# Nanobody mutations against a redoxin domain-containing protein

Target, a redoxin domain-containing protein from Chloroflexota: MATNSVQIGAPAPAFQLTALGSKRTISLEHCRNTALLLVFHDQNSVADVQAMQEAVRMRYPDASRLLTPSVVNMSAVPVFLRSVAEQVMQSAYAKAADAMPPGLDVADYVVILLDWDGAVSKRYNARKISNAPLLTLIDGAGIVRGVHQGGDLTTAALTMLEGVVPLAD

Starting nanobody, numbered sequentially along its chain: QVQLQESGGGLVQSGGSLRLSCAASRNIDSSHTMGWYRQAPGNQRELVASITKDGVTNYVDSVKGRFTISRDIAENTVYLQMNSLNPEDTAVYYCKGYESILYVGIPYWGKGTQVTVSS

Predicted structure:
Amino acid sequence: MATNSVQIGAPAPAFQLTALGSKRTISLEHCRNTALLLVFHDQNSVADVQAMQEAVRMRYPDASRLLTPSVVNMSAVPVFLRSVAEQVMQSAYAKAADAMPPGLDVADYVVILLDWDGAVSKRYNARKISNAPLLTLIDGAGIVRGVHQGGDLTTAALTMLEGVVPLAD
Amino acid sequence: QVQLQESGGGLVQSGGSLRLSCAASRNIDSSHTMGWYRQAPGNQRELVASITKDGVTNYVDSVKGRFTISRDIAENTVYLQMNSLNPEDTAVYYCKGYESILYVGIPYWGKGTQVTVSS
Repeated sequence: MATNSVQIGAPAPAFQLTALGSKRTISLEHCRNTALLLVFHDQNSVADVQAMQEAVRMRYPDASRLLTPSVVNMSAVPVFLRSVAEQVMQSAYAKAADAMPPGLDVADYVVILLDWDGAVSKRYNARKISNAPLLTLIDGAGIVRGVHQGGDLTTAALTMLEGVVPLAD
Repeated sequence: QVQLQESGGGLVQSGGSLRLSCAASRNIDSSHTMGWYRQAPGNQRELVASITKDGVTNYVDSVKGRFTISRDIAENTVYLQMNSLNPEDTAVYYCKGYESILYVGIPYWGKGTQVTVSS
């Protein structure tokens, strides 16, 4: 077993990652009092994950109460290609922002954390995520409240969030 | 740019059925997830149904058992079969897809098709 620190009721493993696009820093300390629904996934599940994140944001619209960051393991990208990969992803992020319906802010809906050396993915035991994204719910106090891996992401996410994050006012 | 075109909307009496189609121009299947959304006047656009690359379907509770999403990969088309329609289903229905570039999904929306359910 890679980690005893990803158990319901236990403190979540520490991490600090930078979001694509906004360049905001995301960490447990930076996000005190904000719940985090981390989604570990690969290229195969992008659309499924974004659809889930959209559904969650509709139910929980207050970004101060809940963020739904994607965590993507970039360790397979050679160091000399990281700048190119980031530029390509930044261009795609800008196109996604232009495609948002009026009144929606892409920075609130698309939070993608780049795990360049794969250390955060390893710490959270994000294995075999091809077609089976891993959800980890962390409350505002940094405690793991739910874990799910597999399909039915939207149902799993909404089920885990109930009773952990206050409903929209 | 990839374009999505919905068709099959119209006026139908309560209890009736309609089949919506969403034809994509190219490469929309590379995003692997397609969905139907709807927007009634004065409301936000809401998810109705989605279908993943592996054929897993999701539905909002209000349409479960009445609506079926499906796809025809060879024709690059997604369908929404709507049965047992009621006036609350009246809305503009939008098809949505994604084009994935690395880990970023770029959403593409159709222009929408009106569905009106009369009493």

All structures and binding outcomes here are computed predictions, not assay measurements.

## Contacts from the three CDR loops

True or false: L102F with I106T, both in CDR3, makes the nanobody a weaker binder.

Prediction: True, it becomes weaker, so the starting design stays. Binder Leu102 originally rests on target Val88 and Met89, and Ile106 on Ala92 and Lys95 of the same helix. The mutant has no reliable pose, leaving it unclear whether the bulkier ring or the smaller, polar threonine is responsible.

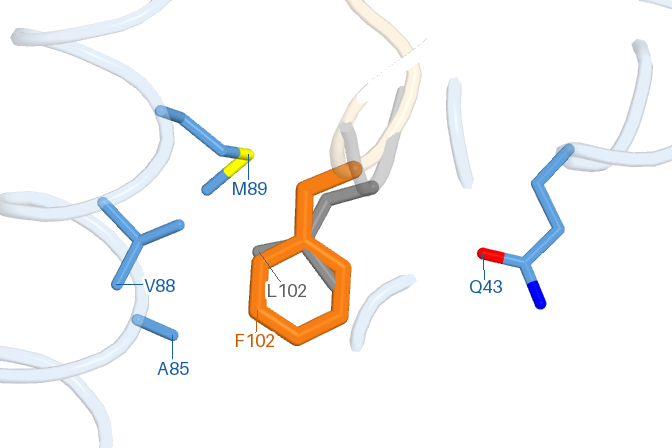
L102F near target Ala85, Val88 and Met89, with the old side chain gray, the new one orange and target residues blue. Each close-up shows one of several predicted models, with close polar atoms joined by dashes; the description keeps to bonds found in a majority of the models.

Does N58Y, in CDR2, do anything to binding at all?

Prediction: Yes, it strengthens it, and this mutant becomes the best design so far. Binder Asn58 has no stable partner, whereas tyrosine reaches target Thr154 and Leu158. Its ring probably helps by covering nonpolar surface that asparagine leaves unused.

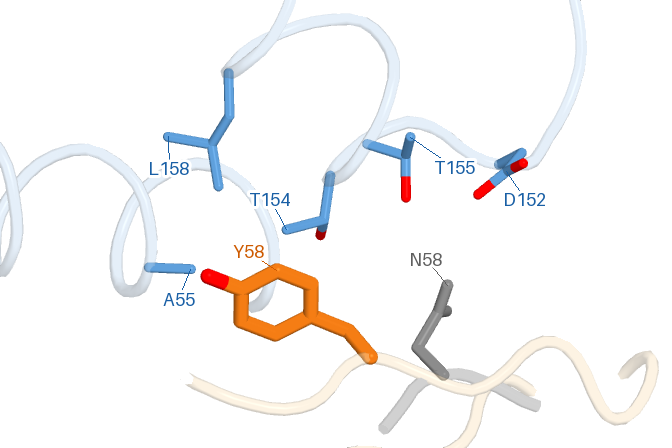
N58Y with target Ala55, Thr154 and Leu158.

What is the call on T33N, in CDR1: keep, cut, or indifferent?

Prediction: Indifferent; binding is about flat, and threonine stays. Binder Thr33 touches target Ala47 and Ala51 and hydrogen-bonds to Asp48. Asparagine keeps the Ala47 contact and bonds to that residue's backbone instead. Gains and losses elsewhere seem to cancel too.

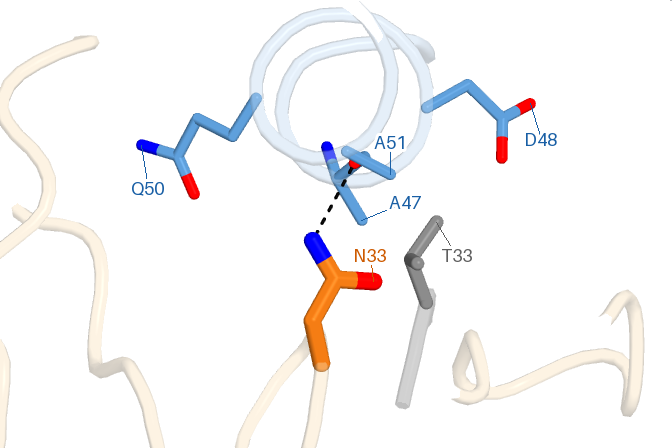
T33N with target Ala47, Asp48 and Ala51.

Is the CDR3 mutant with Y98A and Y103R a gain, a loss, or neutral for binding?

Prediction: A large loss, with no dependable pose, so both tyrosines stay. Binder Tyr98 lies on target Ala47, Gln50 and Ala51 and hydrogen-bonds to Glu54. Tyr103 meets target Asp42, Gln43, Val72, Met74 and Met89. Alanine removes one ring and arginine brings charge to a partly greasy site; either could be costly.

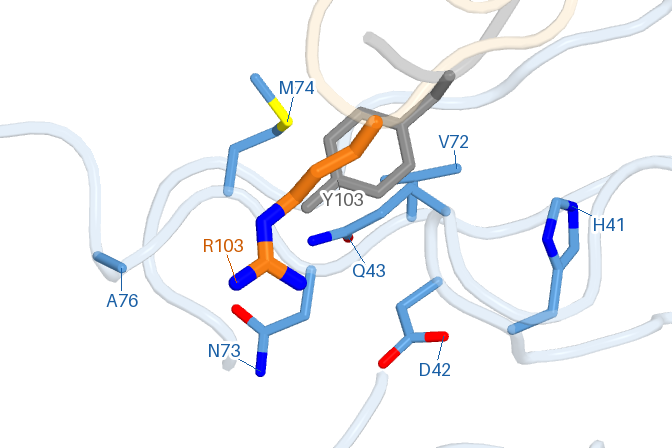
Y103R with target Asp42, Gln43, Val72 and Met74.

## CDR1 and CDR3 along the target's helices

Should T33A in CDR1, together with I101V in CDR3, be a priority to make?

Prediction: Yes; binding rises, and both mutations carry forward. Binder Ala33 gives up threonine's hydrogen bond but sits against target Ala47 and Asp48, while Val101 touches Ala92 just as isoleucine does. The backbone of binder Lys53 gains a hydrogen bond to target Asp48. Smaller side chains may allow closer seating, though neither mutation can be credited alone.

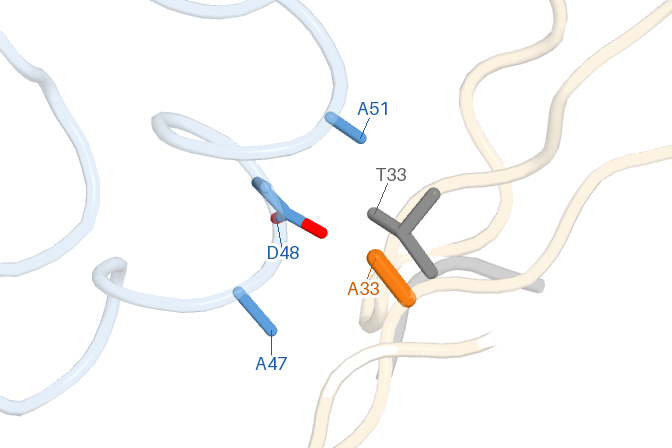
T33A with target Ala47, Asp48 and Ala51.

True or false: I106F, in CDR3, weakens binding.

Prediction: True, so isoleucine stays. The contact shifts from target Ala92 and Lys95 to Lys95 and Ala96, and neighboring binder Pro107 loses touch with Ala96. The flat ring may fit this helix less well than a branched aliphatic side chain.

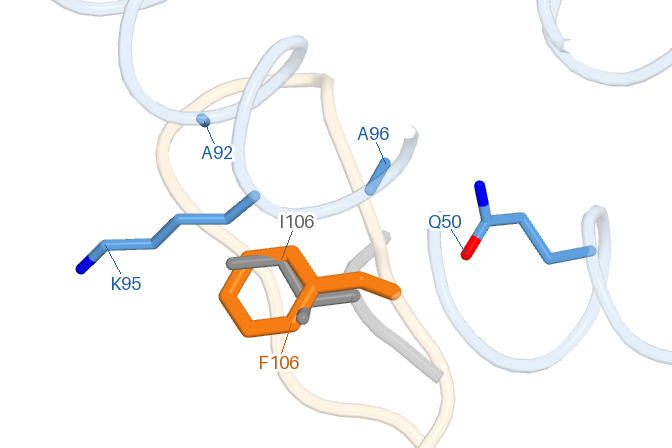
I106F with target Ala92, Lys95 and Ala96.

Does P107L, one position along, affect binding at all?

Prediction: Yes, it weakens it greatly and is dropped. Binder Pro107 nestles against target Ala96 and Ala99, while leucine finds no lasting contact. Both are nonpolar, so proline's compact shape or its restraint on the backbone probably matters.

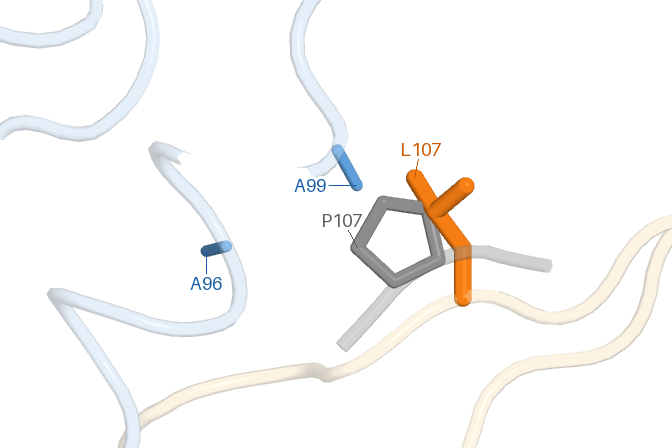
P107L with target Ala96 and Ala99.

Keep, cut, or indifferent: Y98F with Y103L, in CDR3?

Prediction: Cut; binding worsens sharply. Phenylalanine lacks the hydroxyl that binder Tyr98 offers target Glu54, and leucine lacks the reach of Tyr103, which spans from target Asp42 to Met74 and Met89. With no trustworthy pose and both positions changed, the cause remains uncertain.

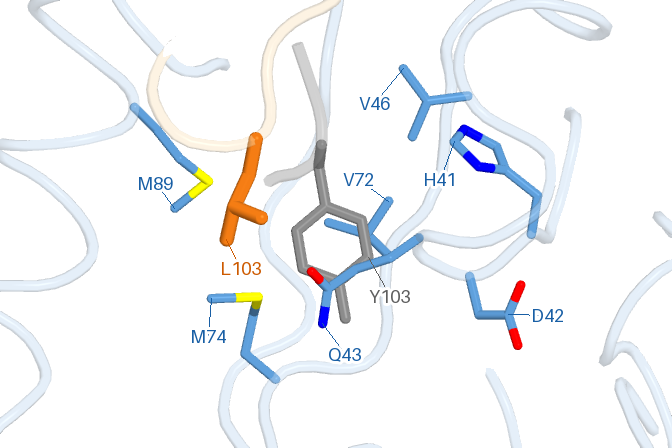
Y103L, with the mutant laid onto the earlier design's pose, near target Asp42, Gln43, Val72, Met74 and Met89.

## CDR2 around target Asp48

How should T52H be labelled for binding: gain, loss, or neutral?

Prediction: Neutral, and threonine stays. Binder Thr52 touches target Asp48, and histidine adds Ala51. Next door, binder Lys53 gains hydrogen bonds to the target's Asn44 backbone and Ser45 but loses its salt bridge to Asp48. This looks like an even exchange.

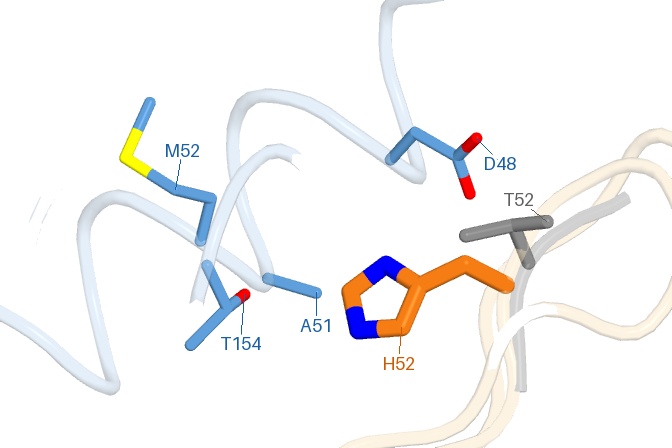
T52H with target Asp48 and Ala51.

Should K53S be prioritized when choosing binders to make?

Prediction: No; binding falls, so lysine stays. Binder Lys53 touches target Asn44, hydrogen-bonds to Asn131 and forms a salt bridge with Asp48. Serine hydrogen-bonds to Asp48 but reaches neither asparagine, and binder Asp54 now lies close to that target aspartate. Lost reach and repulsion between the two acids are plausible costs.

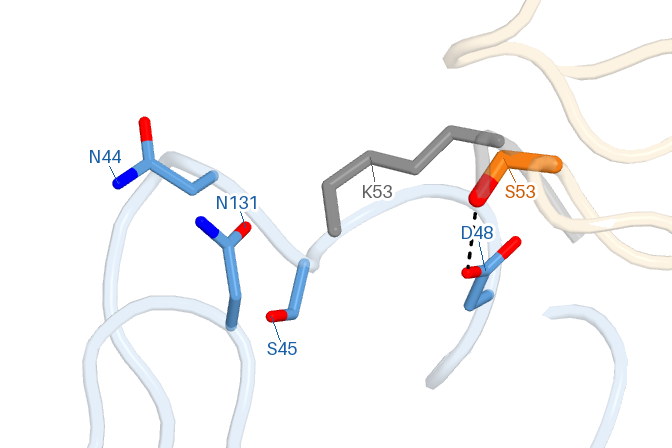
K53S with target Asn44, Asp48 and Asn131.

True or false: T52S with V56N makes the nanobody bind more weakly.

Prediction: False, it binds more strongly, and both mutations join the best design so far. Binder Ser52 only grazes target Asp48, which threonine contacts more fully. Asn56 meets target Asp152 as valine does, perhaps as a more suitable polar neighbor. Binder Lys53 trades its salt bridge for a hydrogen bond to the target's Asn44 backbone, so that bridge appears dispensable. The contacts do not reveal which mutation helps.

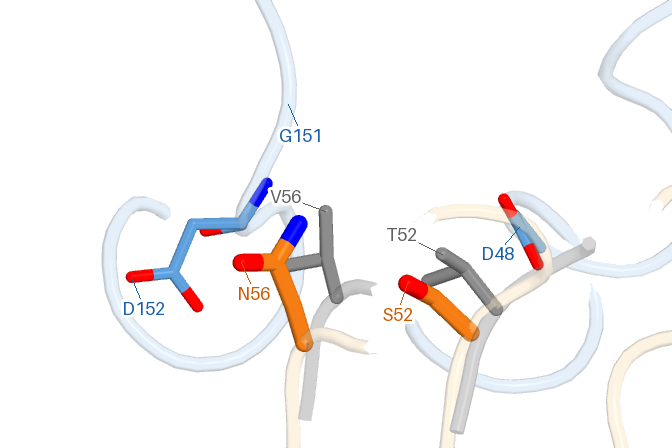
V56N and T52S with target Asp48, Gly151 and Asp152.

## The CDR3 contact surface and CDR2 position 53

Does P107W make any difference to binding?

Prediction: Yes, it weakens it severely, and proline stays. Tryptophan touches the same target residues as proline, Ala96 and Ala99, so those contacts do not explain the result. Binder Asp54 also approaches target Asp48. As with leucine, extra bulk or lost backbone restraint may disturb the fit.

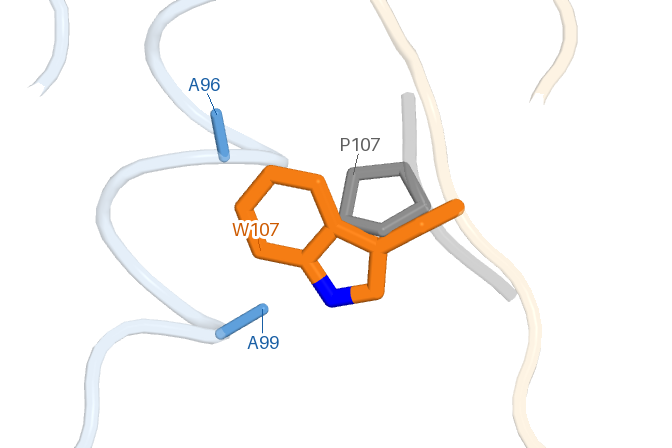
P107W with target Ala96 and Ala99.

What is the call on G105F: keep, cut, or indifferent?

Prediction: Cut; binding is far worse. Binder Gly105 hydrogen-bonds through its backbone to target Gln50. Phenylalanine loses that bond while touching Val46, Ala47 and Gln50. Binder Ala33, Asn56 and Tyr98 each lose a contact, and binder Asp54 nears target Asp48, suggesting that the ring wedges the interface out of position.

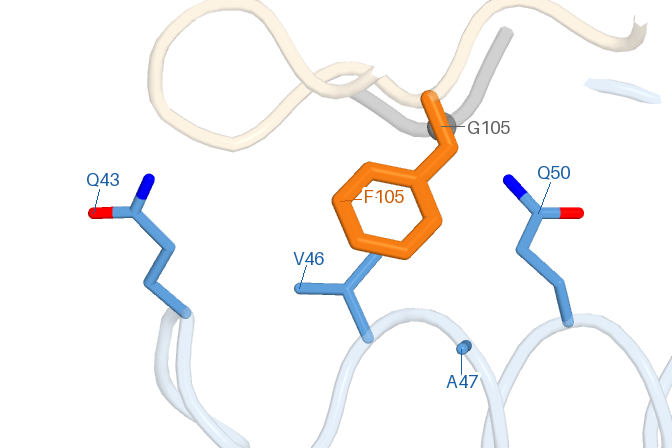
G105F with target Val46, Ala47 and Gln50.

Gain, loss, or neutral: what does Y98G with P107I mean for binding?

Prediction: A large loss, and neither is kept. Glycine holds none of binder Tyr98's contacts with target Ala47, Gln50, Ala51 and Glu54. Ile107 touches target Gln50 in place of proline's partners, Ala96 and Ala99. Two supports of CDR3 disappear together, and their costs cannot be separated.

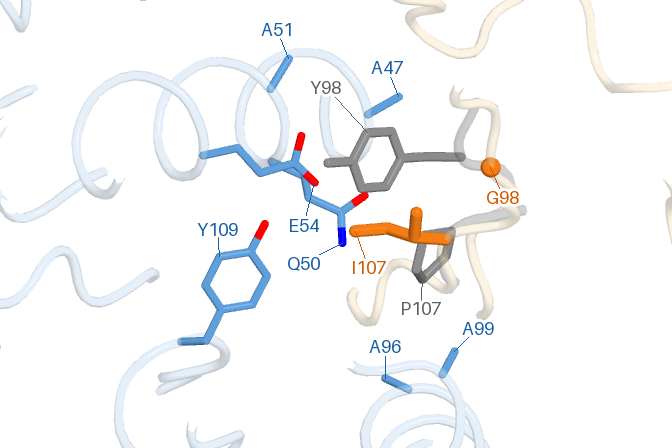
P107I and Y98G with target Ala47, Gln50, Ala51, Glu54, Ala96 and Ala99.

Does G105A deserve priority among binders to make?

Prediction: Yes; binding rises, making this the best design so far. Alanine preserves glycine's backbone hydrogen bond to target Gln50 and adds packing against Val46 and Gln50. Binder Val104 exchanges target Ile112 for Tyr93, and binder Trp109 gains target Met100. The space apparently accommodates a methyl group but not a phenyl ring.

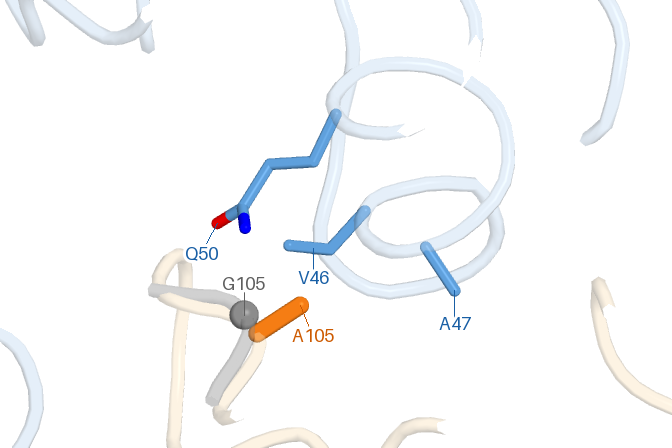
G105A with target Val46, Ala47 and Gln50.

True or false: K53H in CDR2, with L102S in CDR3, weakens binding.

Prediction: True, by a wide margin, so neither is kept. Histidine holds target Asp48 but loses lysine's bonds to Asn44 and Asn131, and binder Asp54 again nears Asp48. Serine scarcely reaches target Val88 and Met89, where leucine covers both as well as Ala85. Binder Trp109 also loses its hold on target Ala99 and Met100. Either mutation could contribute.

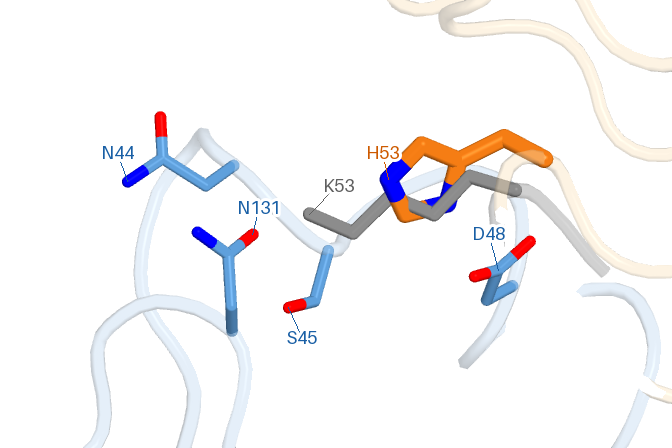
K53H with target Asn44, Asp48 and Asn131.

## The whole interface

The best design overall carries T33A, T52S, V56N, N58Y, I101V and G105A. It is predicted to bind far better than the start, with a confidently modelled interface.

Final sequence: QVQLQESGGGLVQSGGSLRLSCAASRNIDSSHAMGWYRQAPGNQRELVASISKDGNTYYVDSVKGRFTISRDIAENTVYLQMNSLNPEDTAVYYCKGYESVLYVAIPYWGKGTQVTVSS

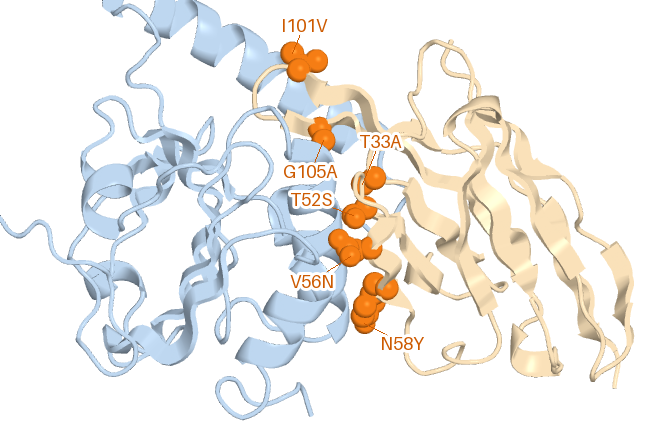
The final complex, with the target pale blue, the binder pale orange and side chains that differ from the start as orange spheres.

The predictions favor a closely fitted, largely nonpolar CDR3. Binder Val101, Leu102, Val104, Ile106 and Pro107 follow the target helix from Ala85 to Ala99. Tyr98 covers target Ala47, Gln50 and Ala51, and Tyr103 spans the site from Asp42 to Met74 and Met89. Both tyrosines appear worth keeping, although neither is mutated alone. Position 107 favors proline, and position 105 a side chain as small as alanine.

Outside CDR3, the predictions favor tyrosine at binder position 58, against target Thr154 and Leu158, and lysine at 53, long enough to reach target Asn44 and Asn131. Ala33, Ser52 and Asn56 suit the surface around target Ala47, Asp48 and Asp152, though their support comes from paired mutations. Binder Tyr37 and Lys96, never varied here, give target Glu54 a hydrogen bond and a salt bridge.

The predictions argue against bulky rings at binder positions 105 to 107, against replacing Lys53 with a shorter side chain, and against poses that bring binder Asp54 near target Asp48. Added bulk is favored where it reaches unused surface while leaving the main contacts in place.